Engineer: The target is Mth938-like domain-containing protein, from Alphaproteobacteria: MDMTPLIPAGRQIVESYGHRRFRVSGTLHEGSVLVFPDRTLAWPVAEAAGANPENLLTVSEAGRAGAIELLLLGCGLKMTLVPSSLRAALREAGVVIEPMDTGAACRTYNVLMAEGRRVAAALVAVE

The starting minibinder is: GPDDEGENVITPEELRQAREFFRELIPEIPDPEKAIAFLAAMGVRDPESAEARYRAAARLLEQ

Here is the predicted structure of the unmutated complex.
Amino acid sequence: MDMTPLIPAGRQIVESYGHRRFRVSGTLHEGSVLVFPDRTLAWPVAEAAGANPENLLTVSEAGRAGAIELLLLGCGLKMTLVPSSLRAALREAGVVIEPMDTGAACRTYNVLMAEGRRVAAALVAVE
Amino acid sequence: GPDDEGENVITPEELRQAREFFRELIPEIPDPEKAIAFLAAMGVRDPESAEARYRAAARLLEQ
């Protein structure tokens, strides 16, 4: 099954990060964000340990809809552990989660998005 | 711009170079450990993040 879906016009690309902000496709976002192929949402999570199935529900919904298959978790300055319960909840929605530092997540998201892959990013803000 | 002053900017040129790397180079590296080390050298400083980035790319590139 190759069927990587085409992304609608207006694909989200992370242009910069730092000072607790992200610039995504020309729009400045304060604090942590969820970046989907077609939109960026505020994410009320100050640190990676706060990620849970409830505050990632929009990611699970996107997974069940077939819109994404991979979530990059930008954990802040360094990677942190993803609890097995969160990994299992996302897998139930067809989403694999890969943790990494926030900078790596921004860059990897951009490459995969530019390649037309079904990817989202949950990005913890950094200084 | 002034809003980006002092931030980590991801330039269009960096993105273009990273895309070429992902398309042309990483699939030709047969050893996952060498691919991870190469990603670390390309600016992913945390080795665990480099491994995660490699696995994310490999998963999608091998579909």

Analyst: All structures and outcomes here come from comparing computed predictions, not from measurement.

Engineer: Should the binder avoid histidine in place of Asn8, leucine in place of Gly43 and serine in place of Val44? Asn8 pairs backbones with target Tyr17, Gly43 has no steady contact, and Val44 rests on target Ala104.

Analyst: No, predicted binding rises sharply. His8 keeps the pairing, Leu43 reaches target Arg107, and Ser44 hydrogen-bonds to target Asp101. Both new contacts may help. This variant becomes the incumbent, the base for further swaps until something beats it.

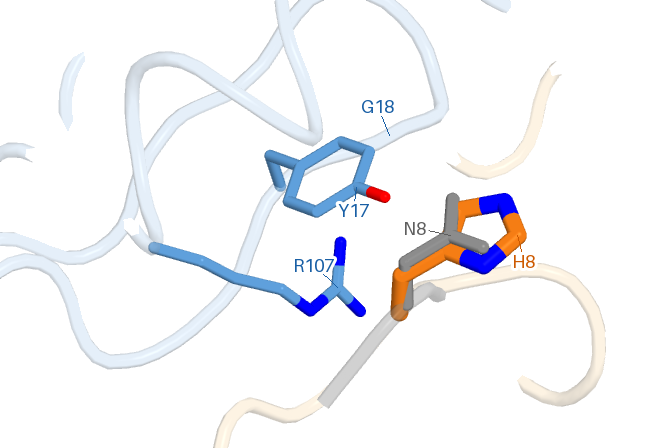
Histidine in place of Asn8 near Tyr17 and Arg107, with the old side chain gray, the new orange and target residues blue. In every panel, a dashed line is a polar contact in that particular model; a bond that most other predictions lack is treated as absent in the text.

Engineer: Is it predicted to bind better or worse with glutamate in place of Asp3, asparagine in place of His8 and isoleucine in place of Ser44? These bond to target His19, Tyr17 and Asp101, respectively.

Analyst: Far worse, apparently: the prediction finds no reliable pose. Isoleucine cannot replace serine's side-chain hydrogen bond, which may contribute.

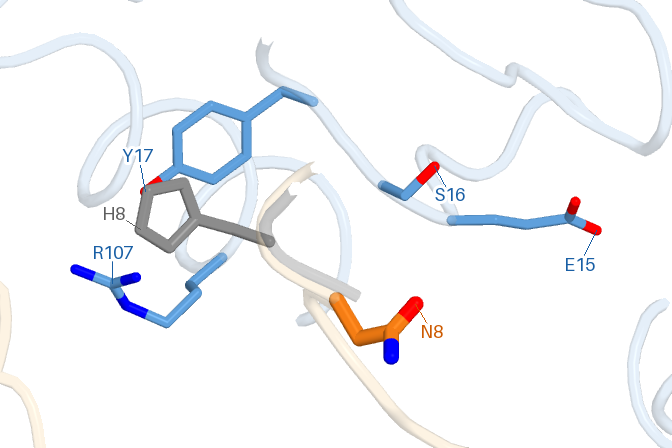
Asparagine in place of His8, near target Ser16 and Tyr17.

Engineer: What do arginine in place of Pro27 and glycine in place of Ala40 do to modelled affinity? Pro27 has no steady contact; Ala40 sits against target Met100.

Analyst: They raise predicted affinity, giving a new incumbent. Arg27 stays unengaged, Gly40 only grazes the target, and binder Leu39 gains target Thr108. Perhaps glycine lets the second helix settle closer.

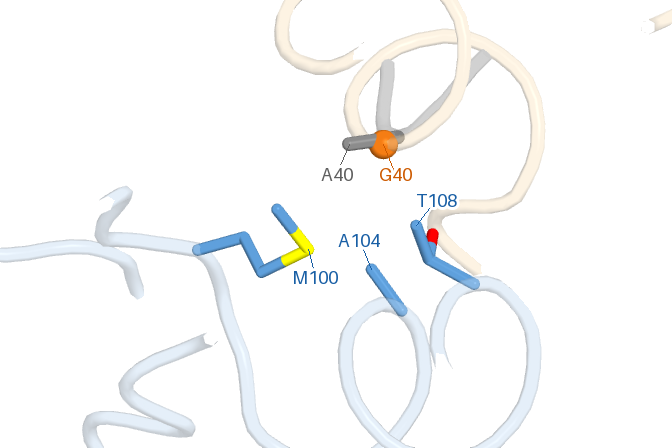
Glycine in place of Ala40, near target Met100, Ala104 and Thr108.

Engineer: Do isoleucine in place of Phe22 and lysine in place of Ala37 tend to improve or spoil computed binding? Phe22 covers target Val111, Leu112, Glu115 and Arg117; Ala37 brushes target Glu98.

Analyst: They spoil it badly in the prediction, although Lys37 forms a salt bridge with Glu98. Ile22 keeps only Val111 and Glu115. Its branched shape may fit poorly, or lysine may be responsible.

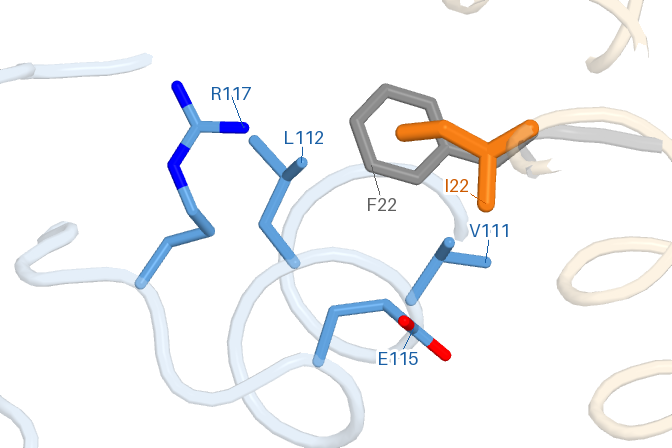
Isoleucine in place of Phe22, near target Val111, Leu112 and Glu115.

Engineer: Suppose glycine replaces both Glu14 and Ala18, and arginine replaces Glu33. Glu14 salt-bridges to target Arg107, Ala18 grazes target Val111, and Glu33 touches target Val96. What happens?

Analyst: Predicted binding improves, so these are kept. The salt bridge goes, while Gly18 and Arg33 retain their predecessors' contacts. Binder Ile10 gains target Val14 and Glu15, and binder Leu39 gains target Leu112, suggesting repacking compensates.

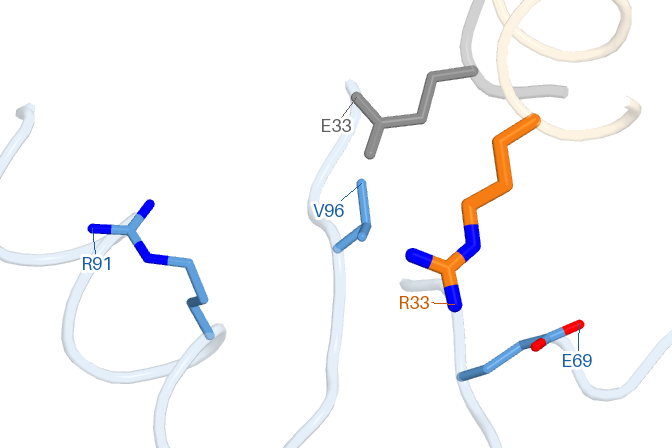
Arginine in place of Glu33, near target Glu69, Arg91 and Val96.

Engineer: Should we avoid valine in place of His8, tryptophan in place of Leu15 and phenylalanine in place of Ser44? His8 pairs with target Tyr17, Leu15 touches target Met3, Asn110 and Val111, and Ser44 bonds to target Asp101.

Analyst: Together, yes: predicted binding plunges, leaving no dependable pose. The large rings may crowd the interface, though no single swap can be blamed.

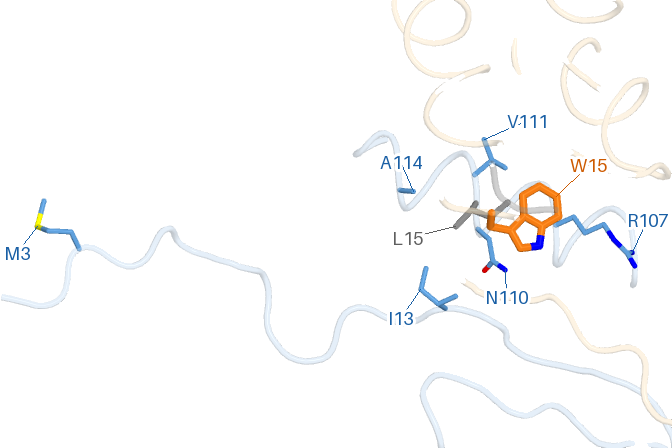
Tryptophan in place of Leu15, near target Met3, Asn110 and Val111.

Engineer: Is modelled binding better or worse with lysine in place of Ile10, phenylalanine in place of Thr11 and glutamine in place of Leu43? On the target, Ile10 pairs backbones with Glu15 and contacts Val14, Cys106 and Arg107; Thr11 brushes Met1; Leu43 lies against Arg107 and Thr108.

Analyst: Much worse, by prediction. Lys10 and Phe11 hold nothing steadily, Gln43 trades Thr108 for target Ala104, and binder His8 loses its backbone pairing. A charge probably suits Ile10's partly nonpolar site poorly.

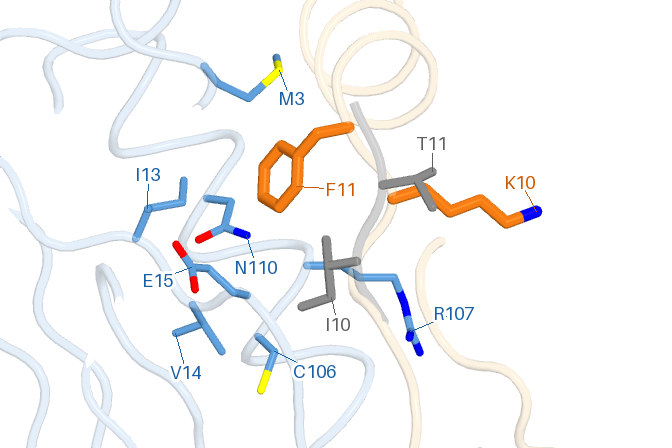
Lysine in place of Ile10 and phenylalanine in place of Thr11, near target Val14, Glu15 and Cys106.

Engineer: What do asparagine in place of Glu5 and aspartate in place of Gly14 do to predicted affinity? Glu5's backbone bonds to target His19; Gly14 has no steady partner.

Analyst: They raise computed affinity, and this becomes the incumbent. Neither newcomer holds the target. Binder Ile10 picks up target Tyr17, but the contacts explain little.

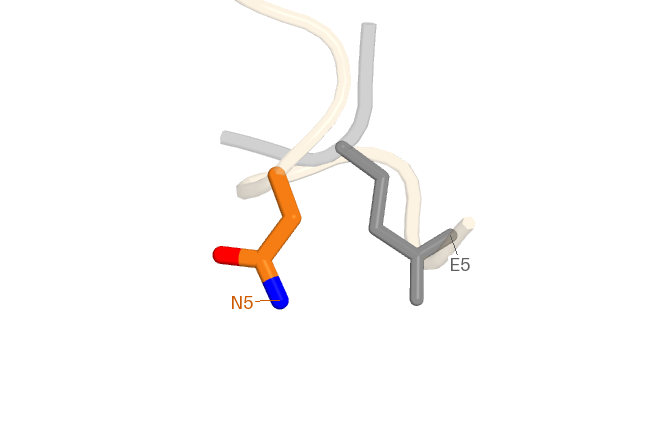
Asparagine in place of Glu5, with no target residue close enough to draw.

Engineer: Do isoleucine in place of Arg19, leucine in place of Gly40 and glutamate in place of Arg53 help or harm? On the target, Arg19 bonds to Ala114 and Glu115, Gly40 grazes Met100, and Arg53 engages Met79, Glu98, Pro99 and Met100.

Analyst: They greatly harm predicted binding. Ile19 touches target Leu6 and Ala114 without the polar bonds, and Glu53 disengages, plausibly repelled by Glu98. Leu40 adds packing but may wedge the helix away, since binder Leu39 loses target Thr108.

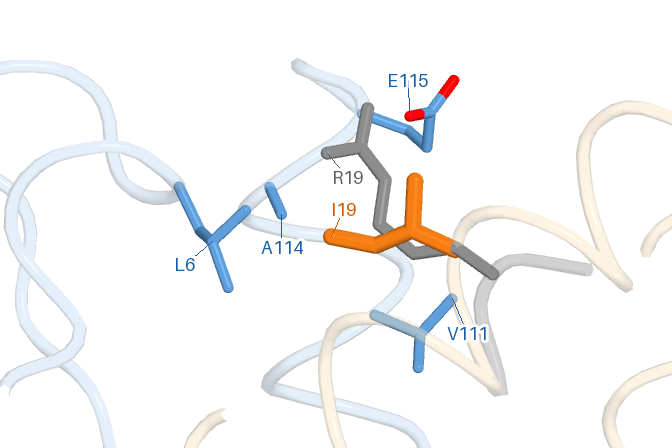
Isoleucine in place of Arg19, near target Leu6, Ala114 and Glu115.

Engineer: Suppose leucine replaces Arg23, glutamine replaces Glu48 and histidine replaces Ser49. Arg23 and Glu48 salt-bridge to target Glu115 and Lys78, respectively; Ser49 bonds to target Met79's backbone. What follows?

Analyst: Binding is expected to weaken. His49 bonds to target Leu77 instead, and both salt bridges vanish, as does binder Asp46's to Lys78. Lost charge pairing is a plausible cause.

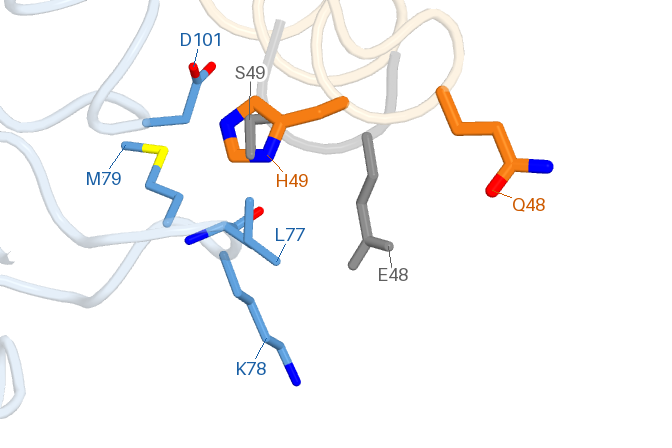
Histidine in place of Ser49 and glutamine in place of Glu48, near target Leu77, Lys78 and Met79.

Engineer: Should alanine in place of Pro12 and glutamine in place of Ser49 be avoided? Pro12 rests on target Met1 and Met3; Ser49 touches target Met79 and Asp101.

Analyst: As a pair, yes; modelled binding drops. Ala12 keeps only Met1. Gln49 preserves serine's contacts but presses on target Lys78, perhaps displacing binder Asp46 and Glu48, which lose their salt bridges.

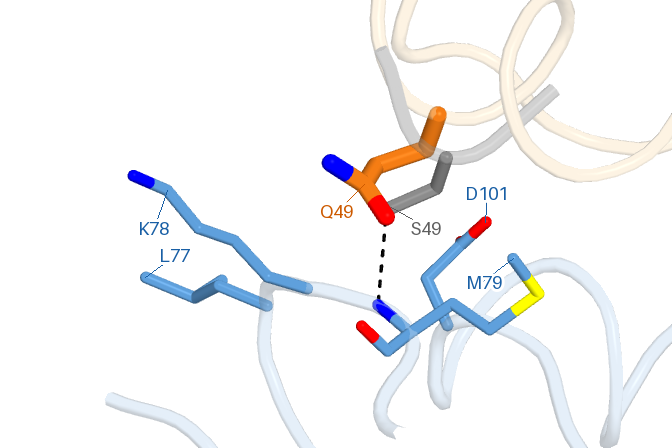
Glutamine in place of Ser49, near target Lys78, Met79 and Asp101.

Engineer: Is it expected to bind better or worse with methionine in place of His8, valine in place of Ile10 and leucine in place of Asp46? His8 pairs with target Tyr17, Ile10 spans target Val14, Glu15, Tyr17, Cys106 and Arg107, and Asp46 holds target Lys78.

Analyst: Worse, the prediction suggests. Both backbone pairings survive, but the shorter Val10 misses Val14 and Cys106. Leu46 moves to target Leu77 and Asp101, and Lys78 loses both salt bridges. Either loss could matter.

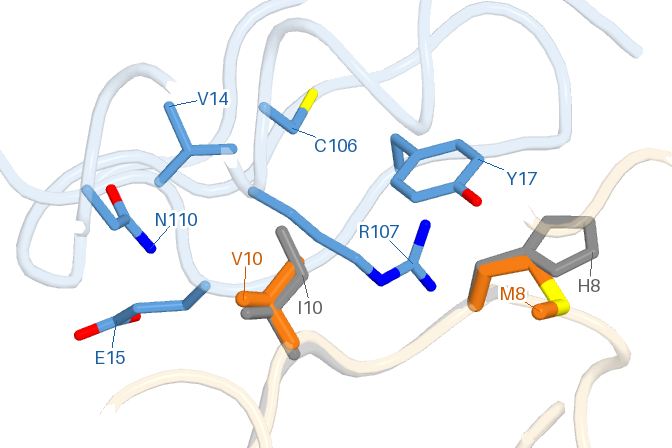
Valine in place of Ile10 and methionine in place of His8, near target Val14, Tyr17 and Cys106.

Engineer: What do alanine in place of Pro12 and leucine in place of Pro32 do to computed affinity? Pro12 contacts target Met1 and Met3; Pro32 skims target Arg117.

Analyst: They reduce predicted affinity. Ala12 merely brushes Met3, while Leu32 settles against Arg117. Binder Arg33 gains a salt bridge to target Glu98 but nears the like-charged target Arg87. The cause is unclear.

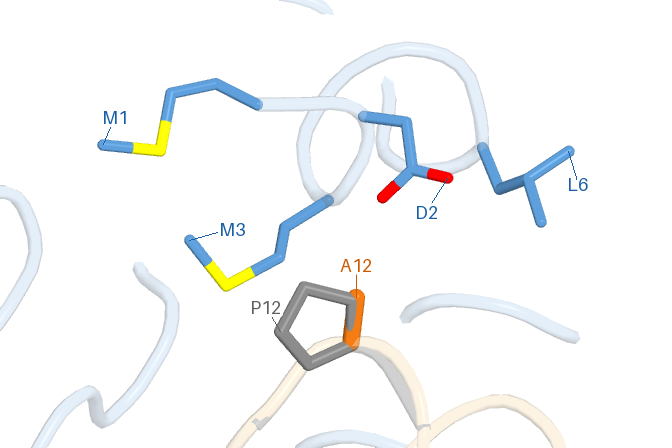
Alanine in place of Pro12, near target Met1 and Met3.

Engineer: Do valine in place of Pro12 and histidine in place of Arg16 improve or spoil modelled binding? Pro12 meets those same methionines; Arg16 grazes target Leu6.

Analyst: Neither, in the prediction, so the incumbent stays. Both new residues lack steady contacts, suggesting that touching the target's N-terminal tip matters little.

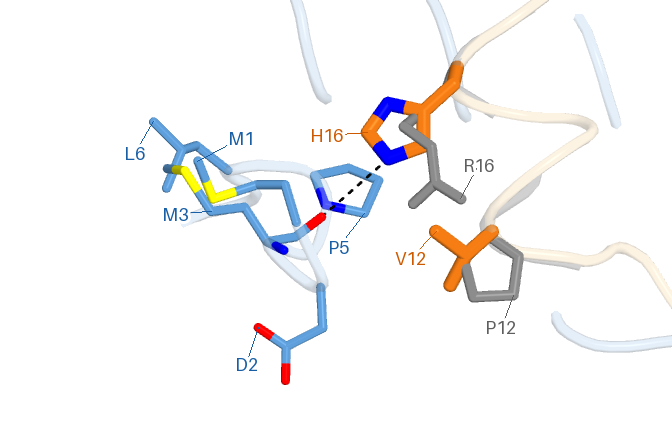
Valine in place of Pro12 and histidine in place of Arg16, near target Met1, Met3 and Leu6.

Engineer: Suppose tryptophan replaces both Pro12 and Arg19, and asparagine replaces Leu43. On the target, Pro12 touches Met1 and Met3, Arg19 holds Ala114 and Glu115, and Leu43 covers Arg107 and Thr108. What then?

Analyst: Predicted binding weakens greatly. Trp12 keeps Met3, and Asn43 hydrogen-bonds to Thr108. Trp19 reaches both methionines and hydrogen-bonds to Glu115, but loses Ala114 and the salt bridge. These contacts may be poor substitutes for arginine's charge and leucine's nonpolar surface.

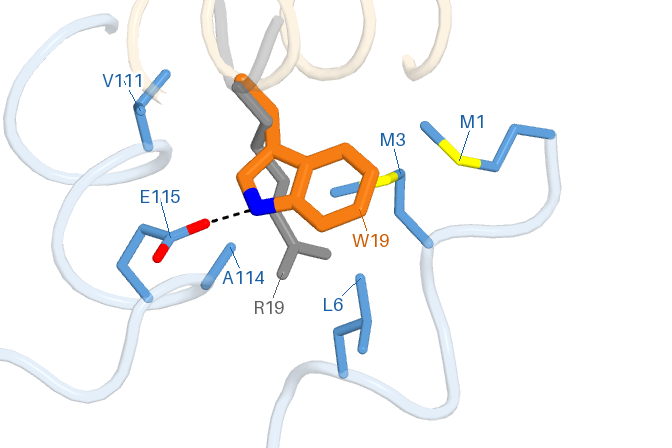
Tryptophan in place of Arg19, near target Met1, Met3 and Glu115.

Engineer: Should we avoid isoleucine in place of Asp3, lysine in place of Arg16 and methionine in place of Phe22? Asp3 is unengaged, Arg16 brushes target Leu6, and Phe22 covers target Val111, Leu112 and Glu115.

Analyst: Not necessarily; the predicted effect is neutral, and the incumbent stands. Ile3 stays unengaged, Lys16 rests on Leu6, and Met22 only skims Val111. Reduced packing at 22 alone therefore seems insufficient to explain the isoleucine variant's decline.

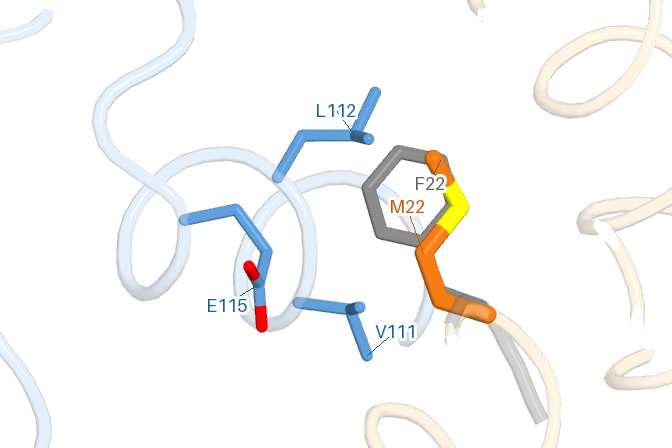
Methionine in place of Phe22, near target Val111, Leu112 and Glu115.

Engineer: Is predicted binding better or worse with leucine in place of Pro32 and glutamine in place of Ser49? Pro32 grazes target Arg117; Ser49 touches target Met79 and Asp101.

Analyst: Worse, as modelled. Leu32 also just grazes Arg117. Gln49 again meets target Lys78 and both salt bridges there disappear, which fits crowding without proving it.

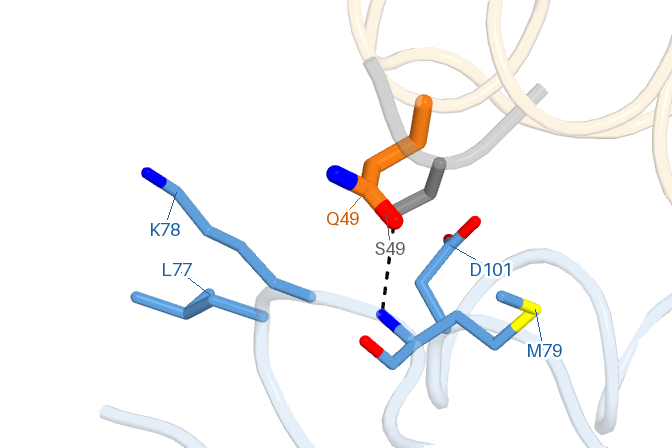
Glutamine in place of Ser49, beside target Leu77, Lys78 and Met79.

Engineer: What do serine in place of Leu15, histidine in place of Arg19 and isoleucine in place of Ser49 do to expected affinity? On the target, Leu15 contacts Met3, Leu6, Ile7, Asn110 and Val111; Arg19 holds Ala114 and Glu115; Ser49 bonds to Met79.

Analyst: They lower computed affinity. Ser15 makes only glancing contact, His19 trades the salt bridge for a hydrogen bond, and Ile49 disengages. Serine is probably too small and polar for that hydrophobic patch.

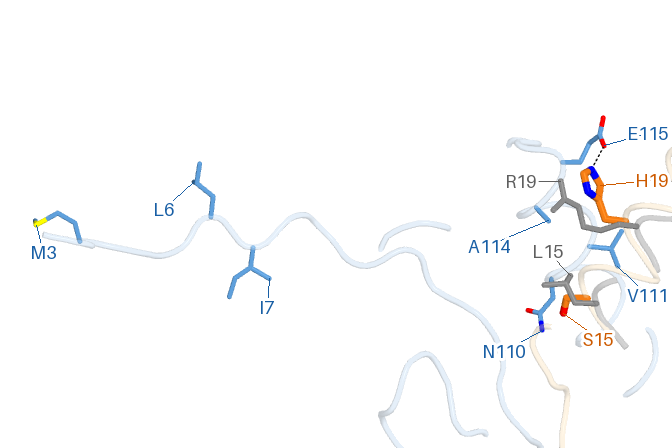
Histidine in place of Arg19 and serine in place of Leu15, near target Leu6, Val111 and Glu115.

Engineer: Do serine in place of Arg33 and aspartate in place of Arg45 improve or spoil computed binding? Arg33 touches target Val96; Arg45 lies against the like-charged target Arg107.

Analyst: They tend to spoil predicted binding, although Ser33 bonds to target Glu98 and Asp45 to Arg107 and target Tyr17. Asp45 also approaches target Asp101, perhaps exchanging one repulsion for another, and binder Leu43, Asp46 and Ser49 each lose a contact.

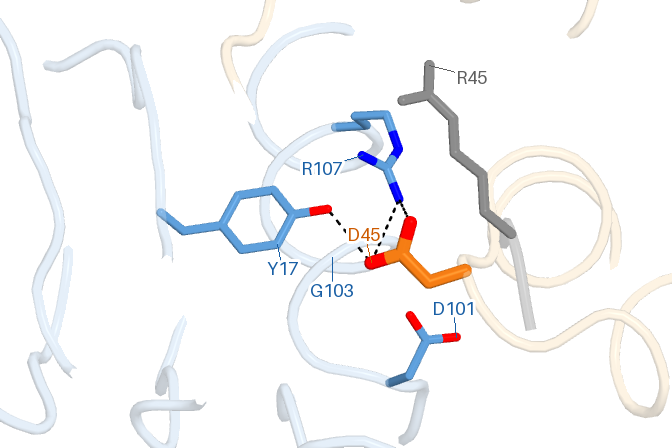
Aspartate in place of Arg45, near target Tyr17, Asp101 and Arg107.

Engineer: Which design is best overall, and what does this target want?

Analyst: The incumbent that introduced Asn5 and Asp14, predicted to bind far better than the start. It also carries His8, Gly18, Arg27, Arg33, Gly40, Leu43 and Ser44: GPDDNGEHVITPEDLRQGREFFRELIREIPDPRKAIAFLGAMLSRDPESAEARYRAAARLLEQ

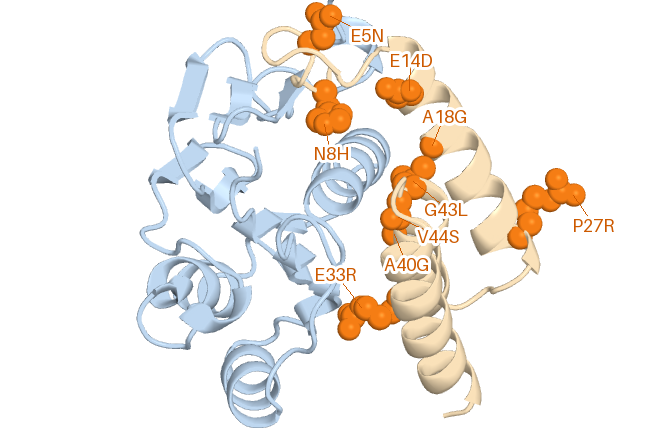
The final complex, target pale blue and binder pale orange, with side chains that differ from the start as orange spheres.

Analyst: Swaps always came in groups, so individual preferences are inferences. The predictions favor backbone pairing from binder His8 and Ile10 to target Tyr17 and Glu15. They favor hydrophobic side chains at binder Ile10, Leu15, Ile36, Leu39 and Leu43, around the target helix spanning Cys106 to Leu112, with phenylalanine or methionine at 22 and little bulk at 40.

Around that core, they favor binder Arg19 and Arg23 facing target Glu115, binder Arg53 facing target Glu98, and binder Asp46 and Glu48 facing target Lys78. Small hydrogen-bonding serines suit binder positions 44 and 49, beside target Asp101 and Met79. The predictions disfavor enlarging those serines, putting polar residues at 10, 15 or 43, and surrendering the Lys78 salt bridges or Arg19's charge for extra packing.